# Recognition of a DUF4440 protein by a helical minibinder

The surface covered by the binder lay across several strands and adjoining loops of a bacterial DUF4440 domain-containing protein. It offered nonpolar side chains for packing, interspersed with polar groups and accessible backbone.

Target sequence: MTIPTVDAFSPANEANLLRETEHARLRALINADIVRAQQLHAPDFQLITPIGATLSKEEYLGAIASGQINYLIWEPADIAVRLYDGVAVLRYRAQLEVVFGGHKVALNDYWHTDTYERHDGRWMVVWSQATAIN

Starting binder, 87 residues: SQKEEFFEELKEKARKLLELAGDKLSEEDKEHMRKVIEAEELTGDQKSDIAAIKTASAKLAENNPDNEKIKELAKDVVNVILAIMFQ

Backbone model:
Amino acid sequence: MTIPTVDAFSPANEANLLRETEHARLRALINADIVRAQQLHAPDFQLITPIGATLSKEEYLGAIASGQINYLIWEPADIAVRLYDGVAVLRYRAQLEVVFGGHKVALNDYWHTDTYERHDGRWMVVWSQATAIN
Amino acid sequence: SQKEEFFEELKEKARKLLELAGDKLSEEDKEHMRKVIEAEELTGDQKSDIAAIKTASAKLAENNPDNEKIKELAKDVVNVILAIMFQ
Repeated sequence: MTIPTVDAFSPANEANLLRETEHARLRALINADIVRAQQLHAPDFQLITPIGATLSKEEYLGAIASGQINYLIWEPADIAVRLYDGVAVLRYRAQLEVVFGGHKVALNDYWHTDTYERHDGRWMVVWSQATAIN
Repeated sequence: SQKEEFFEELKEKARKLLELAGDKLSEEDKEHMRKVIEAEELTGDQKSDIAAIKTASAKLAENNPDNEKIKELAKDVVNVILAIMFQ
């Protein structure tokens, strides 16, 4: 079996690559795989938290590395992808459970929206935000 | 609600932090803490105060590595603020 090496662009293949990239990003965050997480977040990344305050890439990944943020569950359902030239917007529901030090935010369902940009042939997330489904 | 419970916890810890380490905080940072402590409910009005308290508390923990009580309480404040932010 041969995998094409030329950039035979296909919107469907690119959307699937973005879905795989988001799954890899979540696994890196759950496992505190900082090397992989650094590769997947753009330098100017912002996490827009549900209350509206933001965390920079340094703040967010630093908190993951130190164990201040510990994701226990982050299980996306189907990931919708809107693909544009060099930009993509992903939207999905996910079950998510997270602990901040000793403070557990109970398992809940969230809408997630992520904006990706293509940097040097790789997709990196630039904005991520979630809204609780209550 | 869990957000309300975390907010009450934040008030308690901020009061303790002011008592323990108020002399190590700027007047501006202390004012942010007082505003949160005096609020009846968490509303959008407290967002900037909570962000400022998080920053001040993180610095307090970093700048006082040998004072275990200050370091632990400051980290607890940061952690409960993170829990609030993700509500």

All structures and changes in binding described here were computed predictions, not measurements.

At the start, the binder's fourth helix made most of the contacts, spanning target residues from Thr49 to Phe100, while its first helix lay against target His103. Each trial was made from, and compared with, the best design up to that point, called the working design.

## Trial 1

The binder received p.Lys47Ser, p.Lys54Glu and p.Ala83Glu. In helix 3, Lys47 had rested on target Gly52, and Lys54 had grazed target Leu55 and Glu59. In helix 4, Ala83 had lain against target Phe100.

With these edits, the binder was predicted to hold the target far less firmly, and they were dropped. No reliable pose emerged. Repulsion from target Glu59 or a charge against target Phe100 may have contributed, but neither was isolated.

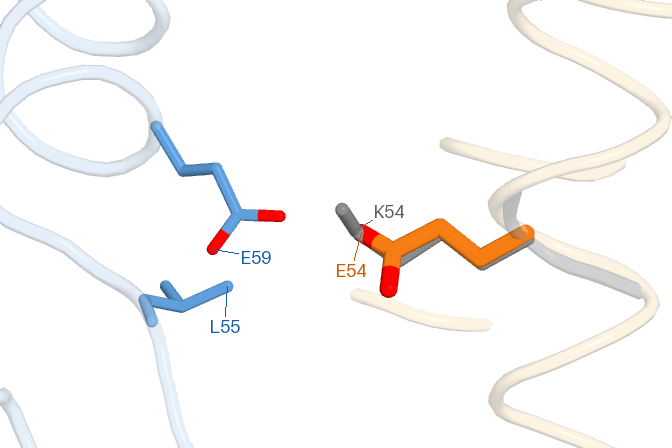
The p.Lys54Glu edit, overlaid on the earlier pose, with the old side chain gray, the new one orange, and target Leu55 and Glu59 blue. Here and below, any dashes link polar atoms that lie close in one sampled model; the text follows the consensus of the predictions, so the two can differ.

## Trial 2

The edits p.Leu42Thr and p.Val78Gly replaced a loop leucine without lasting target contact and a helix 4 valine that had brushed target Gln68.

In the prediction, the pair appeared neutral, and it was not kept. Binder Thr42 just reached target Ile51, Gly78 remained marginal, and Met85 lost its packing on target Leu55. Both edited sites seemed peripheral.

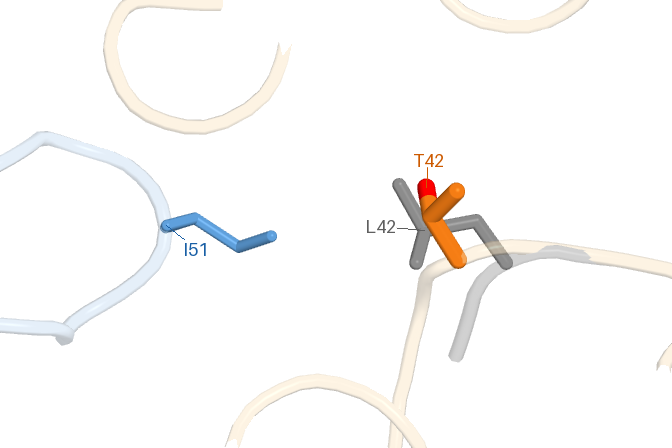
The p.Leu42Thr edit beside target Ile51.

## Trial 3

This trial combined p.Lys13Gly and p.Gln87Glu. Lys13, in helix 1, had lightly touched target His103, while the terminal Gln87 had skimmed target Pro50, Val105 and Ala132.

Carrying both edits, the modelled complex appeared far less stable than that of the working design, which was retained. The binder could not be placed with confidence. Glycine may have weakened helix 1, or the added charge may have suited its nonpolar surroundings poorly.

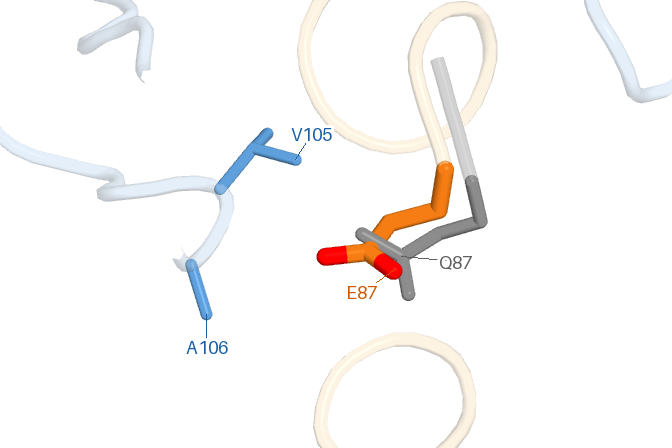
The p.Gln87Glu edit with target Val105 and Ala106.

## Trial 4

The edit p.Phe86Tyr added a hydroxyl to a helix 4 ring that had nestled among target Leu47, Thr49, Leu55 and Phe100.

This binder fell far short of the working design in predicted binding and was set aside. Its pose was uncertain, but the largely nonpolar site probably lacked either room or a hydrogen-bond partner for the hydroxyl, which would have had to shed water to enter.

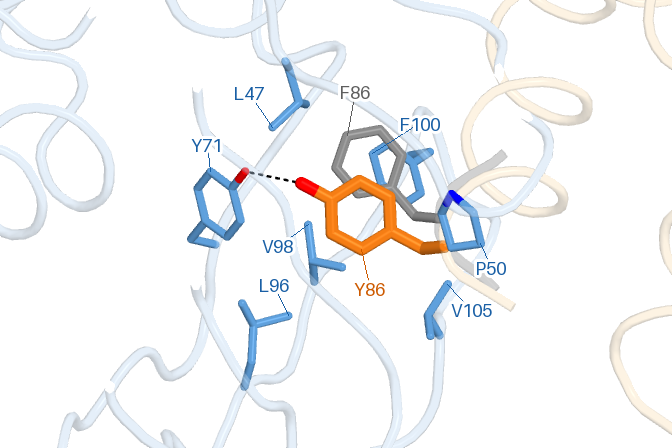
The p.Phe86Tyr edit among target residues including Leu47, Tyr71 and Phe100.

## Trial 5

The edit p.Leu82Tyr enlarged a helix 4 residue that had leaned on target Phe100.

With tyrosine, the binder was expected to hold the target about as firmly, so leucine stayed. Tyr82 reached target Leu55, Ala63 and Gln68 as well as Phe100, but binder Ala83 lost its contact with that phenylalanine. The gains and the loss may have cancelled.

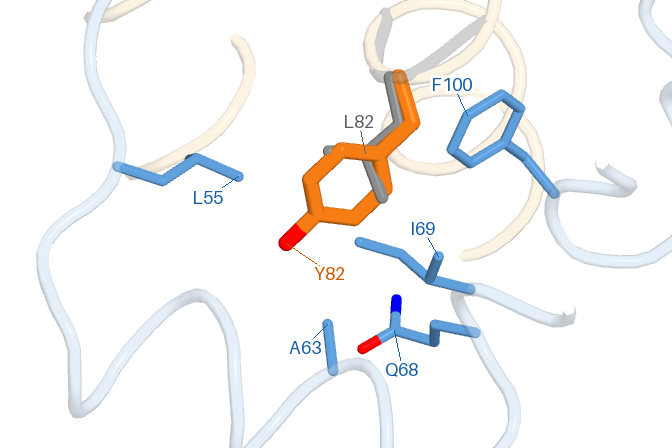
The p.Leu82Tyr edit with target Leu55, Ala63, Gln68, Ile69 and Phe100.

## Trial 6

The edit p.Val80Leu lengthened a helix 4 side chain that had packed against target His103.

By the calculation, it appeared to boost binding, and it entered the working design. Leu80 still met the histidine, whose hydrogen-bond partner changed from binder Glu9 to Asp76. Binder Leu82 gained contact with target Gln68, while Met85 lost target Leu55. Leucine's longer reach and greater preference for helices may have seated this segment better.

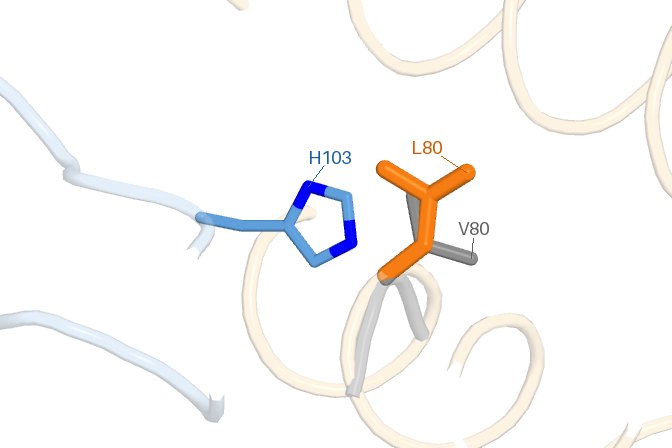
The p.Val80Leu edit beside target His103.

## Trial 7

Next came p.Met85Glu, near the end of helix 4. Met85 had packed against target Thr49, Ile51 and Ala53, with its backbone hydrogen-bonded to Thr49 and to the backbone of Ile51.

Carrying glutamate, the complex was predicted to be more stable, and the edit was kept. Glu85 made the same contacts, so these alone did not explain the gain. Binder Leu82 lost contact with target Leu55, but binder Lys47 now packed against target Ile51 and bonded to its backbone, suggesting an indirect benefit.

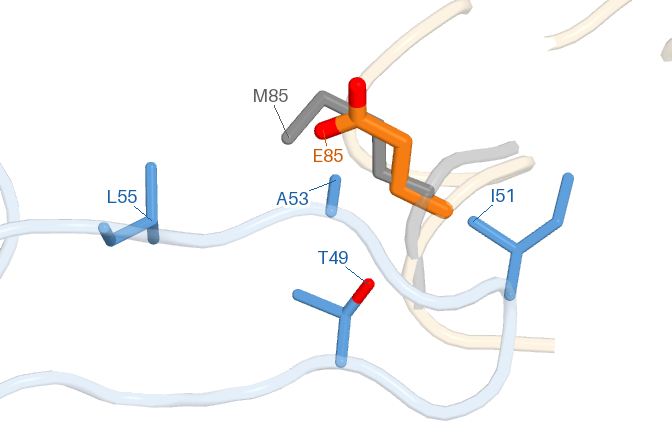
The p.Met85Glu edit with target Thr49, Ile51, Ala53 and Leu55.

## Trial 8

The edits p.Lys54Arg, p.Thr55Arg and p.Asn79Gly came together. In helix 3, Lys54 had grazed target Leu55 and Thr55 had lacked a steady partner. Asn79 had hydrogen-bonded to target Gln68 and rested on target Phe100 and Gly101.

This binder outperformed the working design in computed binding and replaced it. Arg54 packed against target Leu55, while Arg55 bonded to the backbone of target Thr54 and formed a salt bridge with target Glu59. Gly79 kept only faint contacts, but among other shifts the backbone of binder Lys75 bonded to target Gln68. The arginines plausibly anchored helix 3, and glycine may have let helix 4 settle closer, though their shares could not be separated.

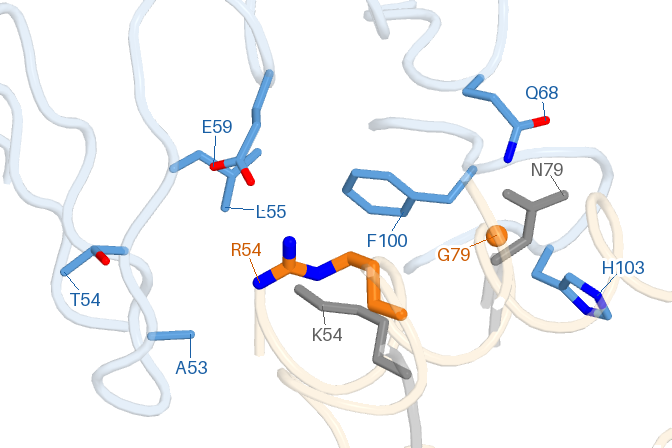
The p.Asn79Gly and p.Lys54Arg edits with target residues including Leu55, Glu59, Gln68 and Phe100.

## Trial 9

The edit p.Ala14Val enlarged a helix 1 residue that had made no persistent target contact.

With valine, the modelled binder held the target about as firmly, and the edit was not adopted. Val14 also stayed clear of the target, which probably explained the indifference.

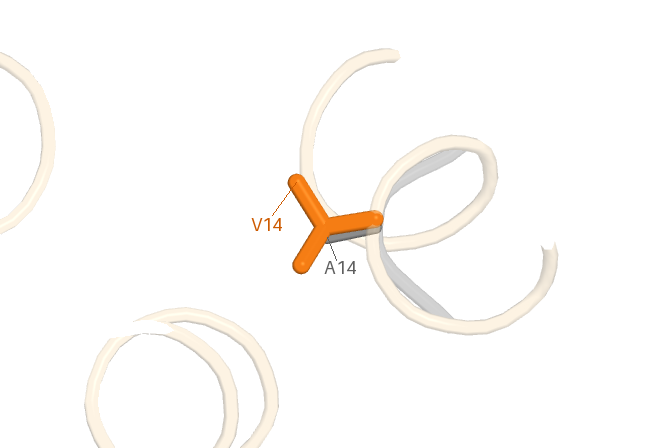
The p.Ala14Val edit, with no target residue near enough to draw.

## Trial 10

The edit p.Glu85Tyr put an aromatic ring where glutamate had lain against target Thr49, Ile51 and Ala53.

In the prediction, it appeared to compromise binding, so glutamate remained. Tyr85 preserved those contacts and the backbone bonds, and added target Leu55. Despite further gains elsewhere, binder Arg55 lost its bond to target Thr54, Phe86 its packing on target Thr49, and Gln87 its packing on target Val105. Accommodating the ring may have disturbed these other contacts.

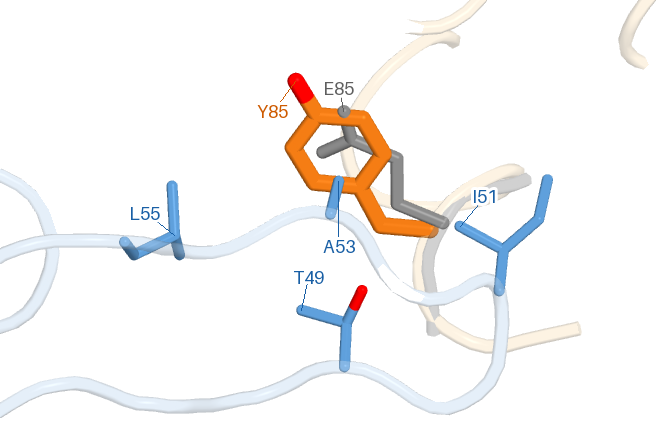
The p.Glu85Tyr edit with target Thr49, Ile51, Ala53 and Leu55.

## Trial 11

The edit p.Glu68Lys reversed a charge in the binder's helix 4, at a site with no regular target partner.

Carrying lysine, the computed complex appeared about as stable, and the working design stood. Lys68 found no partner either, so the charge was presumably too remote to matter.

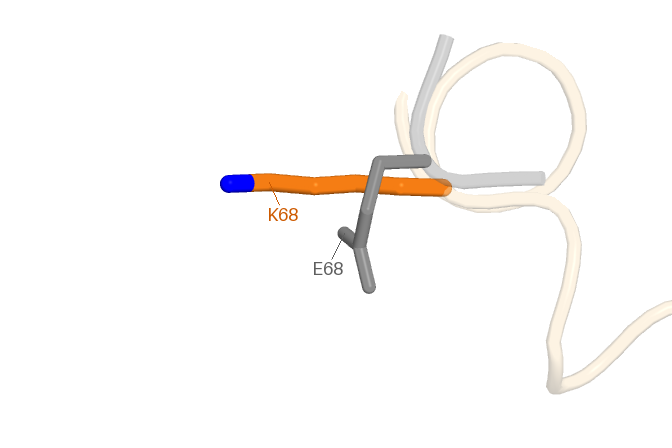
The p.Glu68Lys edit, with no target residue in drawing range.

## Trial 12

The edits p.Gly79Trp and p.Ala83Met enlarged residues one turn apart on helix 4. Gly79 had skimmed target Gln68, Phe100, Gly101 and His103, and Ala83 had sat against Phe100.

This binder greatly underperformed the working design in predicted binding and was discarded. No dependable pose was obtained. Crowding around target Phe100 was a plausible cause, although either edit could have been responsible.

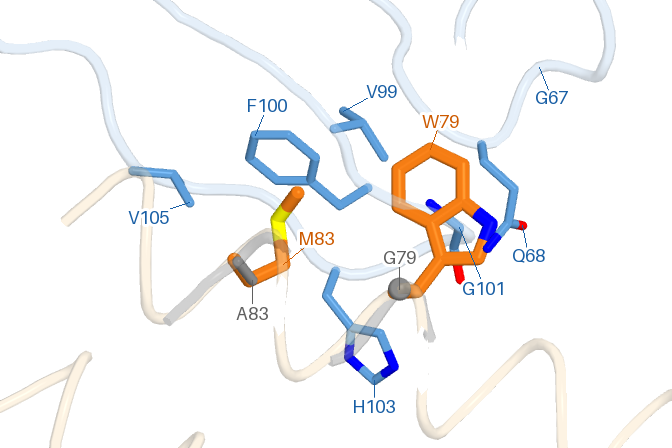
The p.Gly79Trp and p.Ala83Met edits, overlaid on the earlier pose, near target Gln68, Phe100, Gly101 and His103.

## Trial 13

This trial paired p.Lys47Val with p.Ile81Val. Lys47 had packed against target Ile51, whereas Ile81, in helix 4, had made no sustained target contact.

With both valines, the binder was predicted to hold the target more firmly, and both were carried forward. Val47 touched target Ala53 as well as Ile51, and Val81 stayed out of the interface. A compact nonpolar group probably suited this small hydrophobic patch, though an internal effect of Val81 could not be excluded.

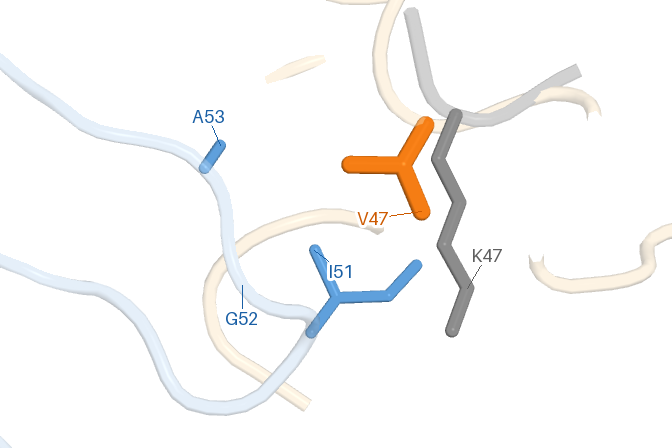
The p.Lys47Val edit with target Ile51, Gly52 and Ala53.

## Trial 14

Helix 4 received p.Leu82Phe, p.Glu85Asp and p.Phe86Gly. Leu82 had contacted target Ile69 and Phe100; Glu85, target Thr49, Ile51 and Ala53; and Phe86, target Leu47, Thr49 and Phe100.

By the calculation, the set appeared to compromise binding severely, and it was dropped. Phe82 added target Leu55 and Ala63, but Asp85 lost target Ala53 and the hydrogen bond to target Thr49. Gly86 retained only a backbone bond to target Tyr110. Removing the ring at 86 was probably costly, although that edit was not tested alone.

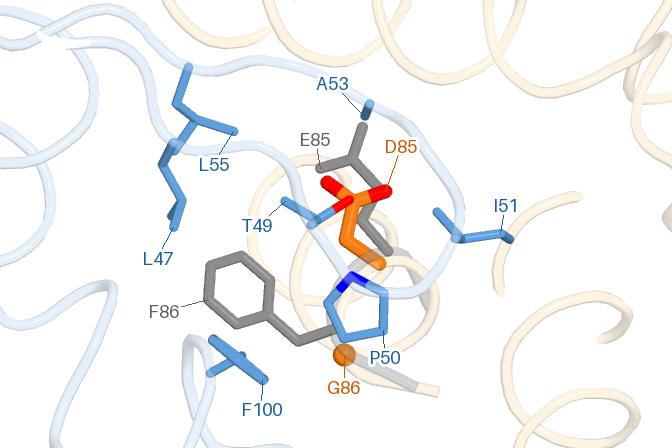
The p.Glu85Asp and p.Phe86Gly edits with target residues including Leu47, Thr49, Ile51 and Phe100.

## Trial 15

The edits were p.Glu9Leu, p.Arg55His and p.Gly79Tyr. Glu9 had brushed target His103, Arg55 had bonded to target Thr54 and Glu59, and Gly79 had made glancing contacts around target Phe100.

Carrying these edits, the modelled complex appeared far less stable, and none was kept. Leu9 remained marginal, and His55 scarcely reached target Glu59. Tyr79 packed against target Gln68, Phe100 and Gly101, but binder Lys75 lost its bond to that glutamine, and binder Arg54 lost target Thr54 and Leu55. A loosened helix 3 and bulk at position 79 may both have contributed.

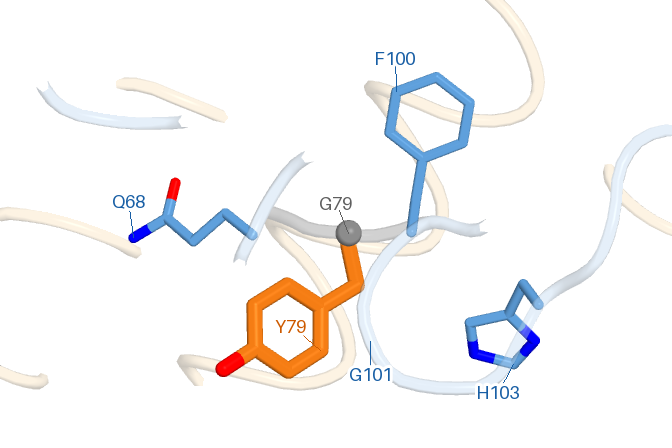
The p.Gly79Tyr edit with target Gln68, Phe100, Gly101 and His103.

## Trial 16

The edit p.Glu72Asp shortened an acidic side chain in helix 4 that had lacked steady target contact.

This binder roughly matched the working design in predicted binding and did not replace it. Asp72 kept the charge and stayed off the interface, so probably little changed for the target.

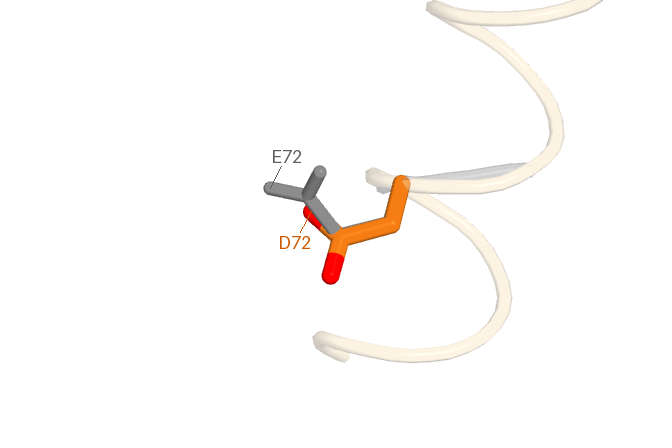
The p.Glu72Asp edit, with no target residue close enough to show.

## Trial 17

The edit p.Lys75Tyr altered a helix 4 residue whose backbone had hydrogen-bonded to target Gln68.

With tyrosine, the binder was expected to hold the target about as firmly, and lysine stayed. Tyr75 made the same bond, which likely depended little on the side chain.

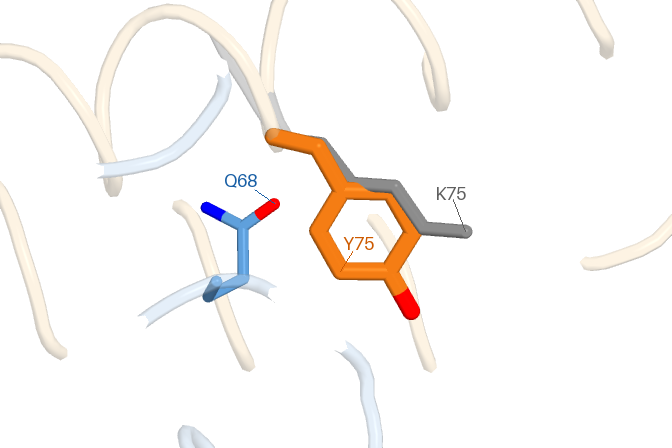
The p.Lys75Tyr edit beside target Gln68.

## Trial 18

This trial combined p.Phe6Trp, p.Glu85Trp and p.Gln87Ser. Phe6, in helix 1, had rested on target His103; Glu85 on target Thr49, Ile51 and Ala53; and Gln87 on target Val105.

In the prediction, the edits appeared to weaken binding greatly, and they were rejected. Trp6 added target Lys104 and Val105, and Trp85 added target Leu55 but lost its backbone hydrogen bonds. Ser87 had no steady partner, and binder Gln2, Arg54 and Arg55 lost bonds to the target backbone. The large rings may have displaced the binder enough to break these distance-sensitive interactions.

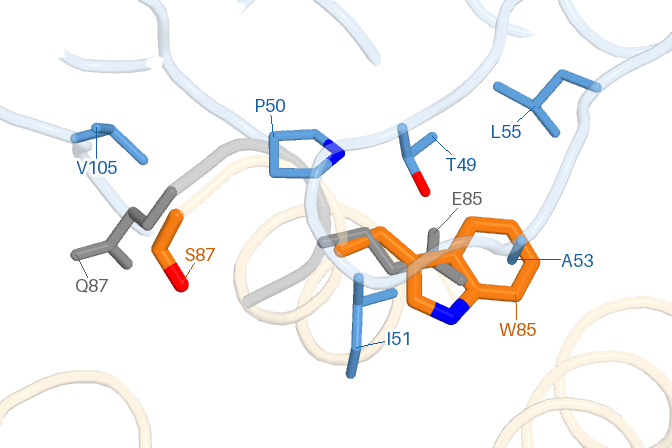
The p.Glu85Trp and p.Gln87Ser edits with target residues including Thr49, Ile51, Leu55 and Val105.

## The resulting design

The best design was that of trial 13, with predicted binding far better than at the start. It carried p.Lys47Val, p.Lys54Arg, p.Thr55Arg, p.Asn79Gly, p.Val80Leu, p.Ile81Val and p.Met85Glu.

Final sequence: SQKEEFFEELKEKARKLLELAGDKLSEEDKEHMRKVIEAEELTGDQVSDIAAIRRASAKLAENNPDNEKIKELAKDVVGLVLAIEFQ

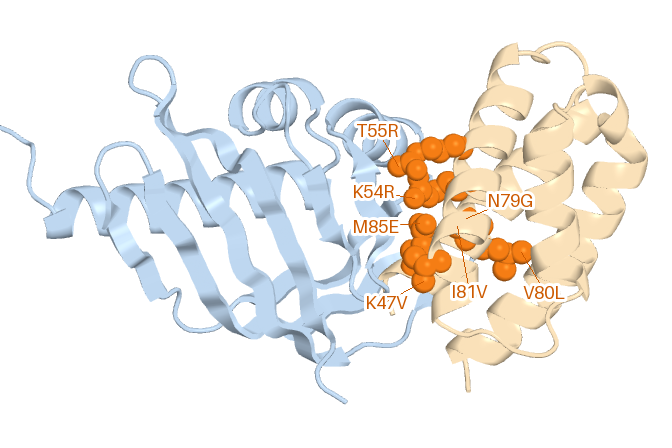
The whole final complex, with the target pale blue, the binder pale orange, and side chains that differ from the start as orange spheres.

## What the target asked of a binder

The predictions favored an interface carried by binder helix 4: phenylalanine at 86 against target Leu47 and Phe100, leucine at 80 against target His103, and leucine or tyrosine at 82. Glutamate did best at 85, where the backbone bonded to target Thr49 and Ile51. Binder Gln2, Phe6, Asp76 and Gln87 supported the interface along target His103 to Ala106.

On the less direct evidence of combined edits, the predictions also favored small residues at binder positions 79 and 83, valine at 47, and arginines at 54 and 55, long enough to reach target Thr54, Leu55 and Glu59. Edits at binder positions 14, 42, 68, 72, 75 and 78 mattered little.

The predictions disfavored tyrosine at 85 or 86, along with combinations that removed the ring at 86, placed large rings at 79 or 85, enlarged 83, replaced Gln87, or gave up positive charge near target Glu59. Extra packing was generally a poor exchange for hydrogen bonds to the target backbone.